Engineer: The target is a TNase-like domain-containing protein, or possibly one domain of it: MYQYKAKLIKIVDGDTVDALIDCGFSTFKKERIRLYGINTPECRTRDKEEKKRGLAAKARLKELIKEGKNEFVVETTIDKKGKYGRLLGQLFRTEDSLQSYNDILVNEGHAKEYYGGKK

The starting antibody Fv, numbered sequentially along each chain, is: VH: EVQLVESGGGLVQPGGSLRLSCAASGFTIYNYAMHWVRQAPGKGLEWVARIQVYTGTTRYADSVKGRFTISADTSKNTAYLQMNSLRAEDTAVYYCAKPASENGGPALGVWGQGTLVTVSS VL: DIQMTQSPSSLSASVGDRVTITCRASQDISTKRYKYLAWYQQKPGKAPKLLIYWADKLYSGVPSRFSGSGSGTDFTLTISSLQPEDFATYYCQQIYRFPITFGQGTKVEIK

Structure prediction before any mutation:
């Protein structure tokens, strides 16, 4: 399991980003990363209230990443993608940070905990 | 009810090995970080190790790097601490703990009762 | 690494007293939104219990006589009116970055 330095390409929504991942050995991969363990409201929906909350979550994630000058650390199993072709991961300000951006979004009410299927 | 129960402590000679277990109930460890924190007799708290169970990513205190290994078995809902090359200064009560998460972020909200490890000649 | 220094190491107090314990971090553990400090209570033979997180937020089930304050490097735990069950050792912990570190503890004893 690995931590990787990454540079933001695009905020897709409150729980999904595109990033350039530094895999080492001068190898860089463009990947879509899903923030593990959380779910944010959909920002591409006809539901006006859900869209408003989704845009707020997206804006907050953008603010967090911008404070890190569009660089962050992702914890992920980079060799394994979910069923939608996205890496699952946690985003951190630095390699030594305890609080993830995933956790911040939950703590601030922008996201709810979500771990996939029901069990 | 959320509970953590440690086991596997005991008396061991220097250079020996011991494996501690932390059985969890009331939640699925896969979704959380799991920590070990130790306390030498009459002393304060010292963080030992963390595993982010979903990713398998681990972090260790410098005092135990290369000797201790934290792991998890999600099918048994149990975290482990494999302790090798034990030293007298490893003598402590070992607690497992999990973050409070939504209600406290990285702060350790749930603790087990602890298990005593004594390293003595 | 972030060193956490508590003061005092021990104190004696009577039931009903106001008690203040300080914790100093060797570097700033605050951001705009978060103060990365937790407080724990530990009684002899028992595991620690979380009291305060984010420096000033009361954890679930903790009596309101406990409060936390501070920012940056300097933090305070206050017990407004000490009760018999509050005689214990108290630890601060930074929750900002690895490695996780605790203060050395403050023992609160009956006078």

Analyst: All the structures and binding outcomes here are predictions from modelled complexes, not measurements.

Engineer: Does a candidate with glutamate in place of VL Tyr36 bind less or more avidly than the starting design, our template?

Analyst: About equally, by prediction. The tyrosine lies against target Gln99 and hydrogen-bonds to it, while glutamate only grazes it. VL Arg33 also loses its salt bridge to target Glu108, but VH Tyr54 and Thr55 gain hydrogen bonds to target Glu75, which may compensate. The template stays.

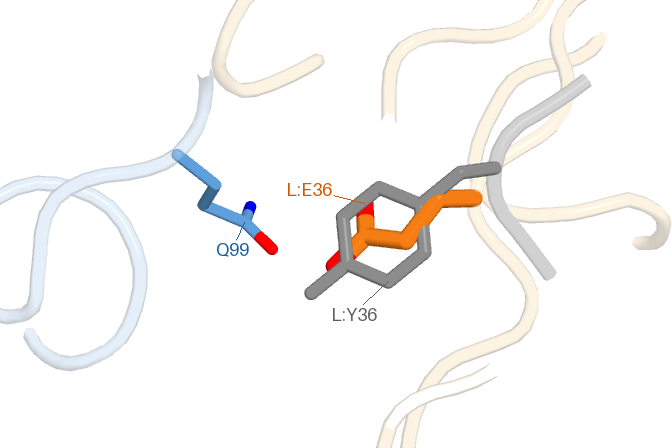
Glutamate in place of VL Tyr36 beside target Gln99, with the old side chain gray, the new one orange and the target blue. Each close-up shows one of several predicted models, with close polar atoms joined by dashes; only those that persist from model to model count as bonds in the text.

Engineer: Predict the consequence of aspartate in place of VH Tyr30, arginine in place of VH Asn31 and phenylalanine in place of VL Tyr36.

Analyst: Probably no change in engagement. Arg31 still rests on target Tyr115 but loses the asparagine's hydrogen bonds to that residue and to target Tyr36. Asp30 adds a backbone hydrogen bond to target Tyr36. Phenylalanine keeps the contact with target Gln99 but has no hydroxyl to bond with it. None is carried forward.

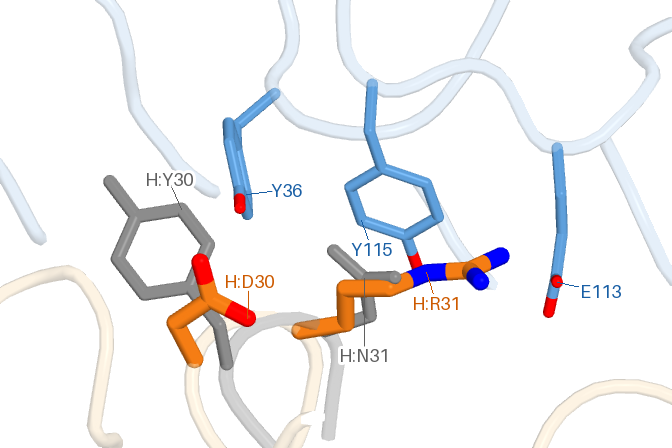
Aspartate in place of VH Tyr30 and arginine in place of VH Asn31, with target Tyr36, Glu113 and Tyr115.

Engineer: Is histidine in place of VH Asn31 bad news for binding?

Analyst: No, the prediction is good news. This CDR-H1 residue still hydrogen-bonds to target Tyr36 and packs against target Tyr115, though its backbone bond to the latter goes. Histidine's flat, polar ring plausibly suits a site between tyrosines. VH Thr55 also gains a hydrogen bond to target Glu75, and VH Thr57 reaches target Gln3. This candidate becomes the template.

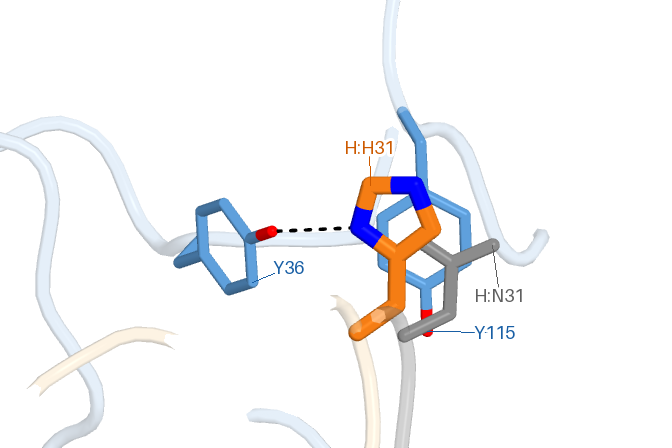
Histidine in place of VH Asn31, with target Tyr36 and Tyr115.

Engineer: Can a candidate with leucine in place of VL Phe98 out-bind the template?

Analyst: No, it ties in the model. Leucine keeps the backbone-to-backbone hydrogen bond from CDR-L3 to target Asp96 and the packing against target Leu98, though it no longer packs against the aspartate. The aromatic ring seems dispensable. Phenylalanine stays in the template.

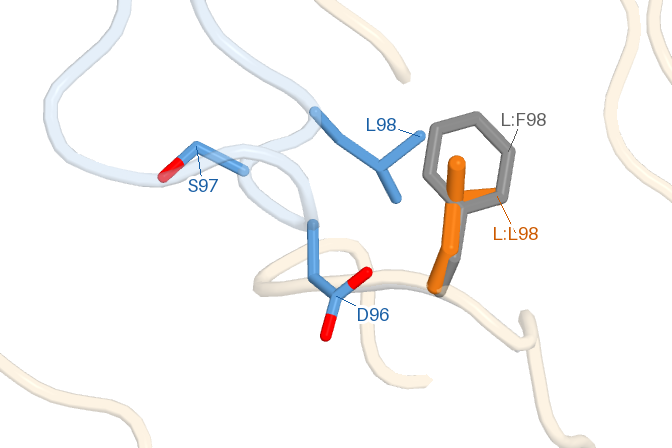
Leucine in place of VL Phe98, with target Asp96, Ser97 and Leu98.

Engineer: Which direction does binding move with threonine in place of VH Gly105?

Analyst: Predicted binding stays flat. This CDR-H3 glycine only brushes target Asn107, and threonine finds no lasting contact, so little is lost or added. The template is unchanged.

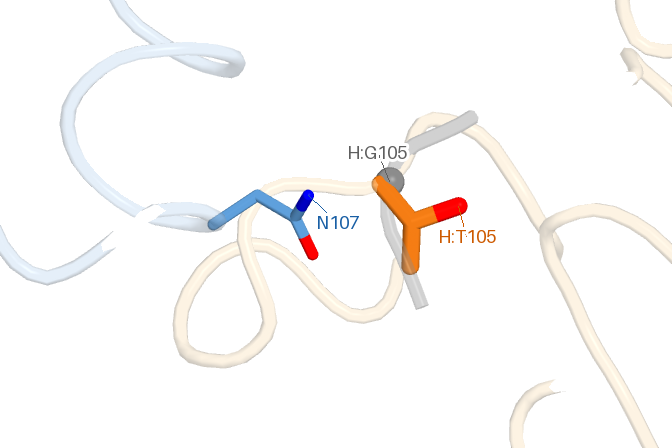
Threonine in place of VH Gly105, near target Asn107.

Engineer: Briefly: leucine in place of VH His31 and binding?

Analyst: It is predicted to impair it severely. Leucine packs against target Tyr36 and Tyr115, but its side chain cannot hydrogen-bond, leaving only a backbone bond to that Tyr36. Elsewhere, VH Gln52 loses its packing and VH Thr55 its hydrogen bond at target Glu75, and VH Pro106 leaves target Gln99. I infer that hydrophobic contact alone serves this site poorly. Histidine stays.

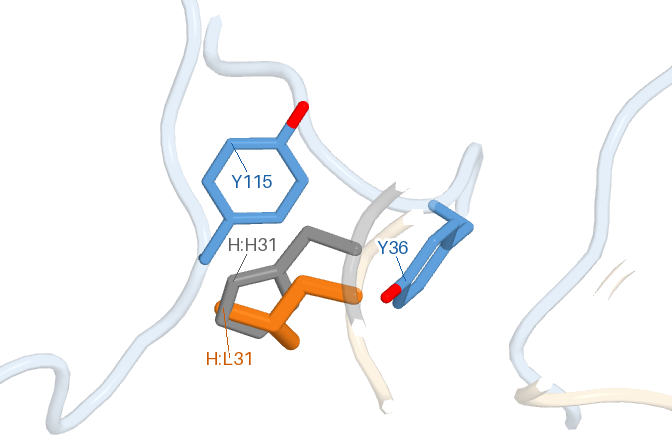
Leucine in place of VH His31, with target Tyr36 and Tyr115.

Engineer: With proline in place of VH Tyr32, is binding less or more avid than the template's?

Analyst: About equally avid, in the model. The tyrosine only skims target Glu113 and Tyr115, and proline makes no steady contact. VH Gln52 loses its hydrogen bond to target Gln90, apparently at little cost. The mutation is not kept.

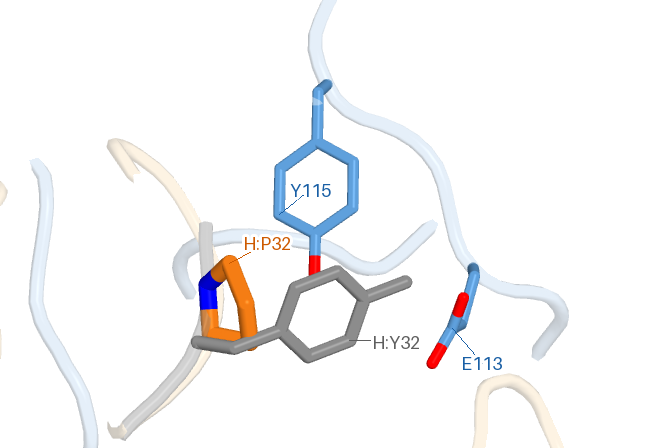
Proline in place of VH Tyr32, near target Glu113 and Tyr115.

Engineer: What do you predict for phenylalanine in place of VH Tyr30?

Analyst: Probably unchanged engagement. The tyrosine makes only glancing contact with target Tyr36, and phenylalanine does likewise with that residue and target Lys118. The hydroxyl seems to have no job at this edge of the interface. The template stands.

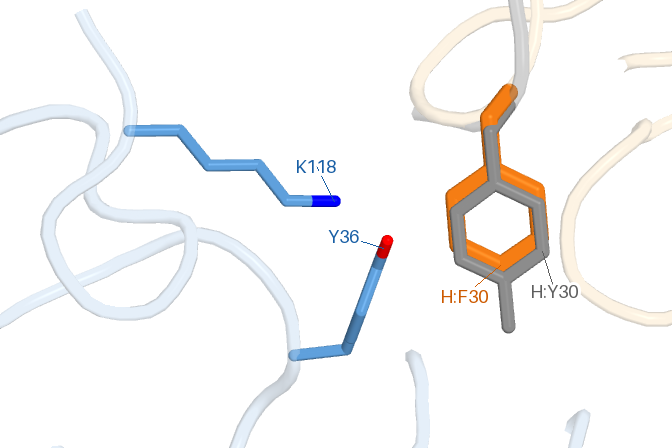
Phenylalanine in place of VH Tyr30, near target Tyr36 and Lys118.

Engineer: Are valine in place of VH Tyr54, serine in place of VH Thr55 and valine in place of VH Thr57 bad news together?

Analyst: No, they are good news for predicted binding. Val54 keeps the contact with target Tyr36, adds target Thr77 and forms a backbone-to-backbone hydrogen bond with target Ile78. A smaller side chain may let CDR-H2 settle closer to that stretch of backbone. Ser55 and Val57 still touch target Glu75 but lack the threonines' hydrogen bonds to it. VH Arg50 loses its salt bridge to that glutamate, and VL Tyr96 its backbone bond to target Leu98. No single mutation can take the credit, and all three enter the template.

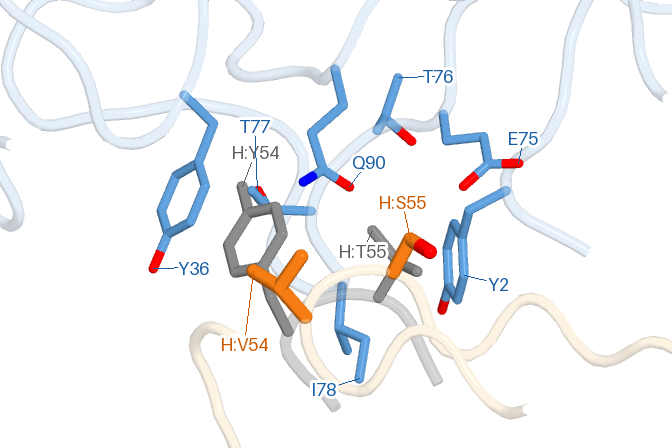
Valine in place of VH Tyr54 and serine in place of VH Thr55, with target residues including Tyr36, Glu75, Thr77 and Ile78.

Engineer: Can tyrosine in place of VL Arg33 make a candidate out-bind the template?

Analyst: No, the prediction is a tie. This CDR-L1 arginine forms a salt bridge with target Glu108 but sits against the like charge of target Arg60. Tyrosine gives up both the attraction and the repulsion, still packs against Arg60 and hydrogen-bonds to target Glu63. The exchanges may cancel. Arginine stays.

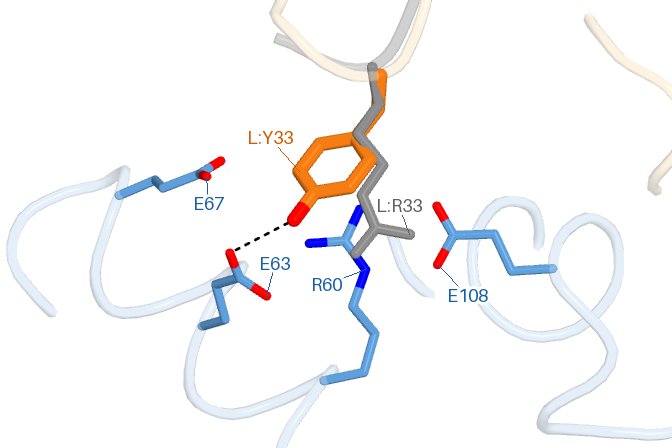
Tyrosine in place of VL Arg33, with target Arg60, Glu63, Glu67 and Glu108.

Engineer: Which way does binding move with valine in place of VH Glu102, glutamate in place of VL Tyr96 and leucine in place of VL Phe98?

Analyst: Upward, by prediction. VH Glu102 lies close to target Glu113, negative charge against negative charge. Valine removes that repulsion, keeps the packing against target Val106 and Glu113, and adds target Asp103. VL Glu96 restores the backbone bond to target Leu98, while VL Leu98 preserves phenylalanine's contacts. Leucine alone was neutral on an earlier template, so the other two are likelier contributors, though neither is isolated. All three join the template.

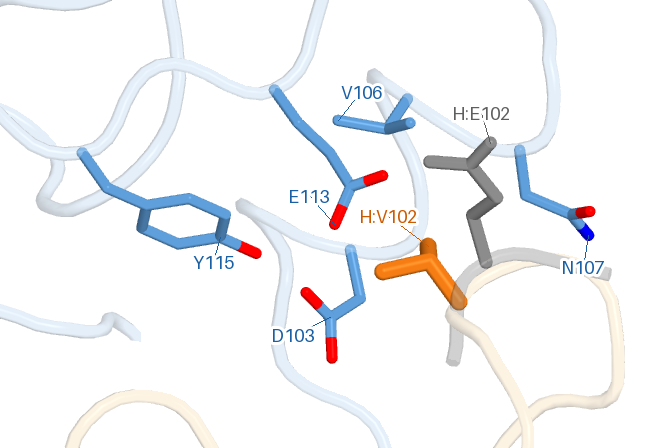
Valine in place of VH Glu102, with target residues including Asp103, Val106 and Glu113.

Engineer: Briefly: tryptophan in place of VH His31, tyrosine in place of VH Gln52, asparagine in place of VH Arg59, and binding?

Analyst: A large predicted loss. Trp31 touches target Tyr36 and Tyr115 but lacks histidine's hydrogen bond. Tyr52 keeps target Gln90 and adds target Phe92. Asn59 has no steady contact, so arginine's salt bridge to target Asp96 and hydrogen bond to the backbone of target Glu95 both vanish. VH Val54 also loses target Thr77 and Ile78. Extra aromatic packing seems not to repay these losses, but the blame cannot be divided. The template is retained.

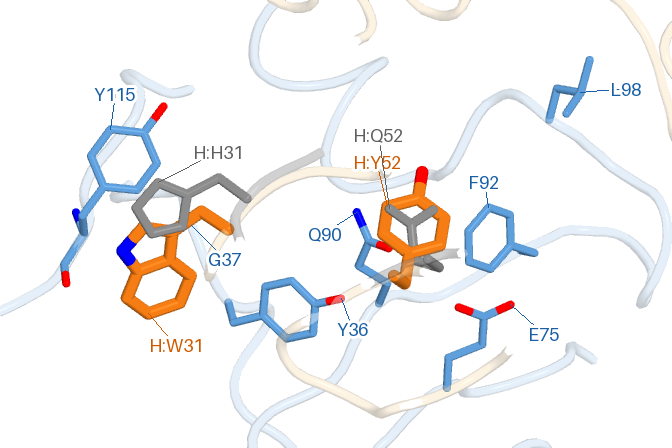
Tryptophan in place of VH His31 and tyrosine in place of VH Gln52, with target residues including Tyr36, Gln90, Phe92 and Tyr115.

Engineer: Does a candidate with histidine in place of VH Arg59, histidine in place of VL Tyr36 and phenylalanine in place of VL Arg97 bind less or more avidly?

Analyst: Far less avidly, the model predicts. His59, shorter and mostly uncharged, loses arginine's bonds to target Glu95 and Asp96. His36 scarcely reaches target Gln99. Phe97 still packs against target Asp96 but takes another positive charge away from it. Both candidates lacking VH Arg59 fall sharply, which suggests it matters, although each has other mutations. Nothing is kept.

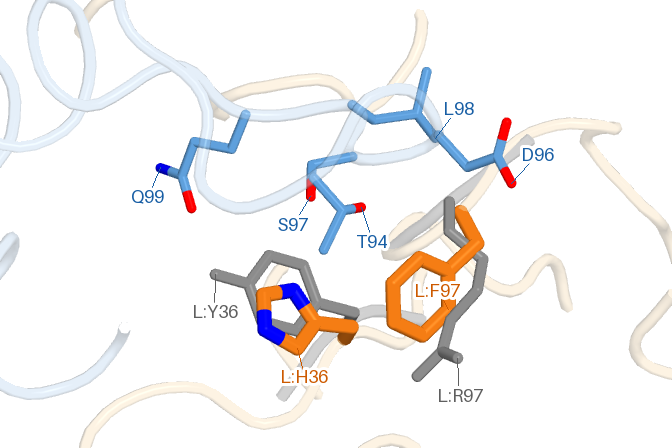
Phenylalanine in place of VL Arg97 and histidine in place of VL Tyr36, with target residues including Asp96, Leu98 and Gln99.

Engineer: Predict the effect of asparagine in place of VH His31, arginine in place of VH Val102 and threonine in place of VL Lys57.

Analyst: Probably no change in engagement. Asn31 keeps histidine's hydrogen bond to target Tyr36 and its contact with target Tyr115. Arg102 gives up target Val106 but forms a salt bridge with target Asp103 and hydrogen bonds to target Tyr115 and the backbone of target Gly37. VL position 57 has no steady contact either way. Arginine may offset the loss of histidine, but the effects cannot be separated. The template holds.

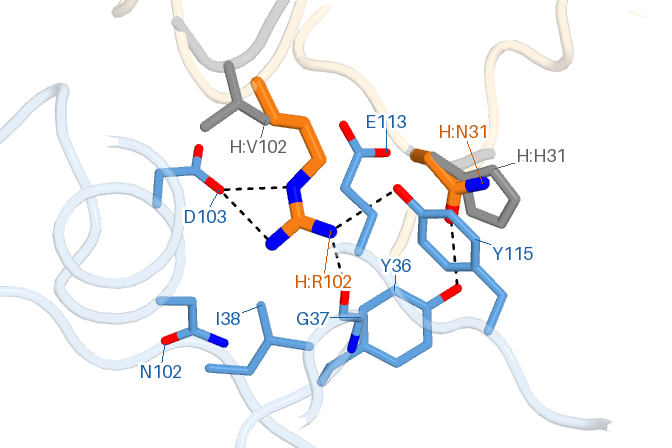
Arginine in place of VH Val102 and asparagine in place of VH His31, with target residues including Tyr36, Gly37, Asp103 and Tyr115.

Engineer: Is glutamine in place of VL Tyr36 bad news for binding?

Analyst: Neither good nor bad, by prediction. Glutamine keeps the hydrogen bond to target Gln99 without the ring's packing. VL Tyr34 moves against that target residue, while VL Trp54 trades it for target Asn107, so the neighbours appear to adjust. Tyrosine stays.

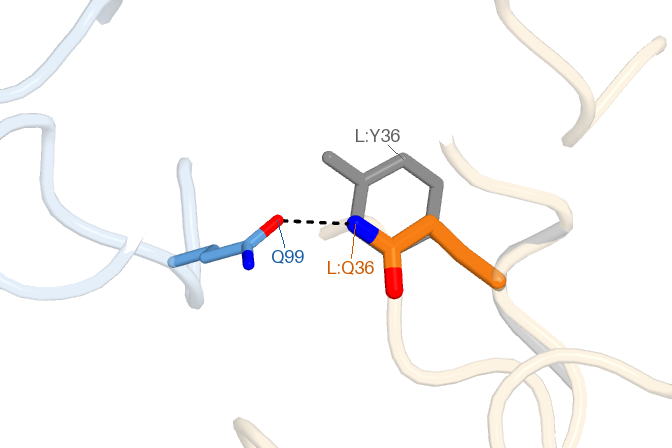
Glutamine in place of VL Tyr36, beside target Gln99.

Engineer: Which design is best overall?

Analyst: The current template, with VH His31, Val54, Ser55, Val57 and Val102, and VL Glu96 and Leu98. It is predicted to bind far better than the start, with a confidently modelled interface: VH: EVQLVESGGGLVQPGGSLRLSCAASGFTIYHYAMHWVRQAPGKGLEWVARIQVVSGVTRYADSVKGRFTISADTSKNTAYLQMNSLRAEDTAVYYCAKPASVNGGPALGVWGQGTLVTVSS VL: DIQMTQSPSSLSASVGDRVTITCRASQDISTKRYKYLAWYQQKPGKAPKLLIYWADKLYSGVPSRFSGSGSGTDFTLTISSLQPEDFATYYCQQIERLPITFGQGTKVEIK

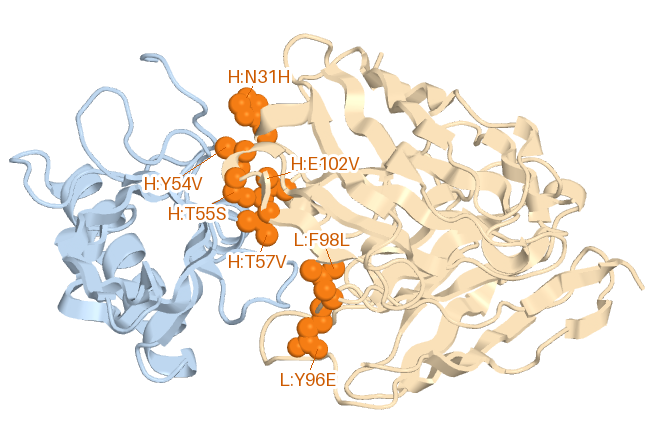
The final complex, with the target pale blue, the binder pale orange and the side chains that differ from the start as orange spheres.

Engineer: What does this target want from a binder?

Analyst: The predictions favor histidine at VH 31, hydrogen-bonding to target Tyr36 and packing against target Tyr115. They favor small side chains at VH 54, 55 and 57 as a group, with a backbone bond to target Ile78. At VH 102, valine or arginine appears to suit the surface around target Asp103 and Glu113.

The target loop from Glu95 to Gln99 is held by VH Arg59 and Pro106 and by the backbone of VL 96 and 98, with leucine or phenylalanine serving at the latter. VL Tyr34 holds target Asn107 and Glu108 but is never varied. VH 30, 32 and 105 and VL 33 and 36 tolerate some substitutions without predicted gain.

The predictions argue against leucine at VH 31 and, less certainly because those mutations come in groups, against tryptophan there, a negative charge at VH 102, and removing the positive charge that faces target Asp96.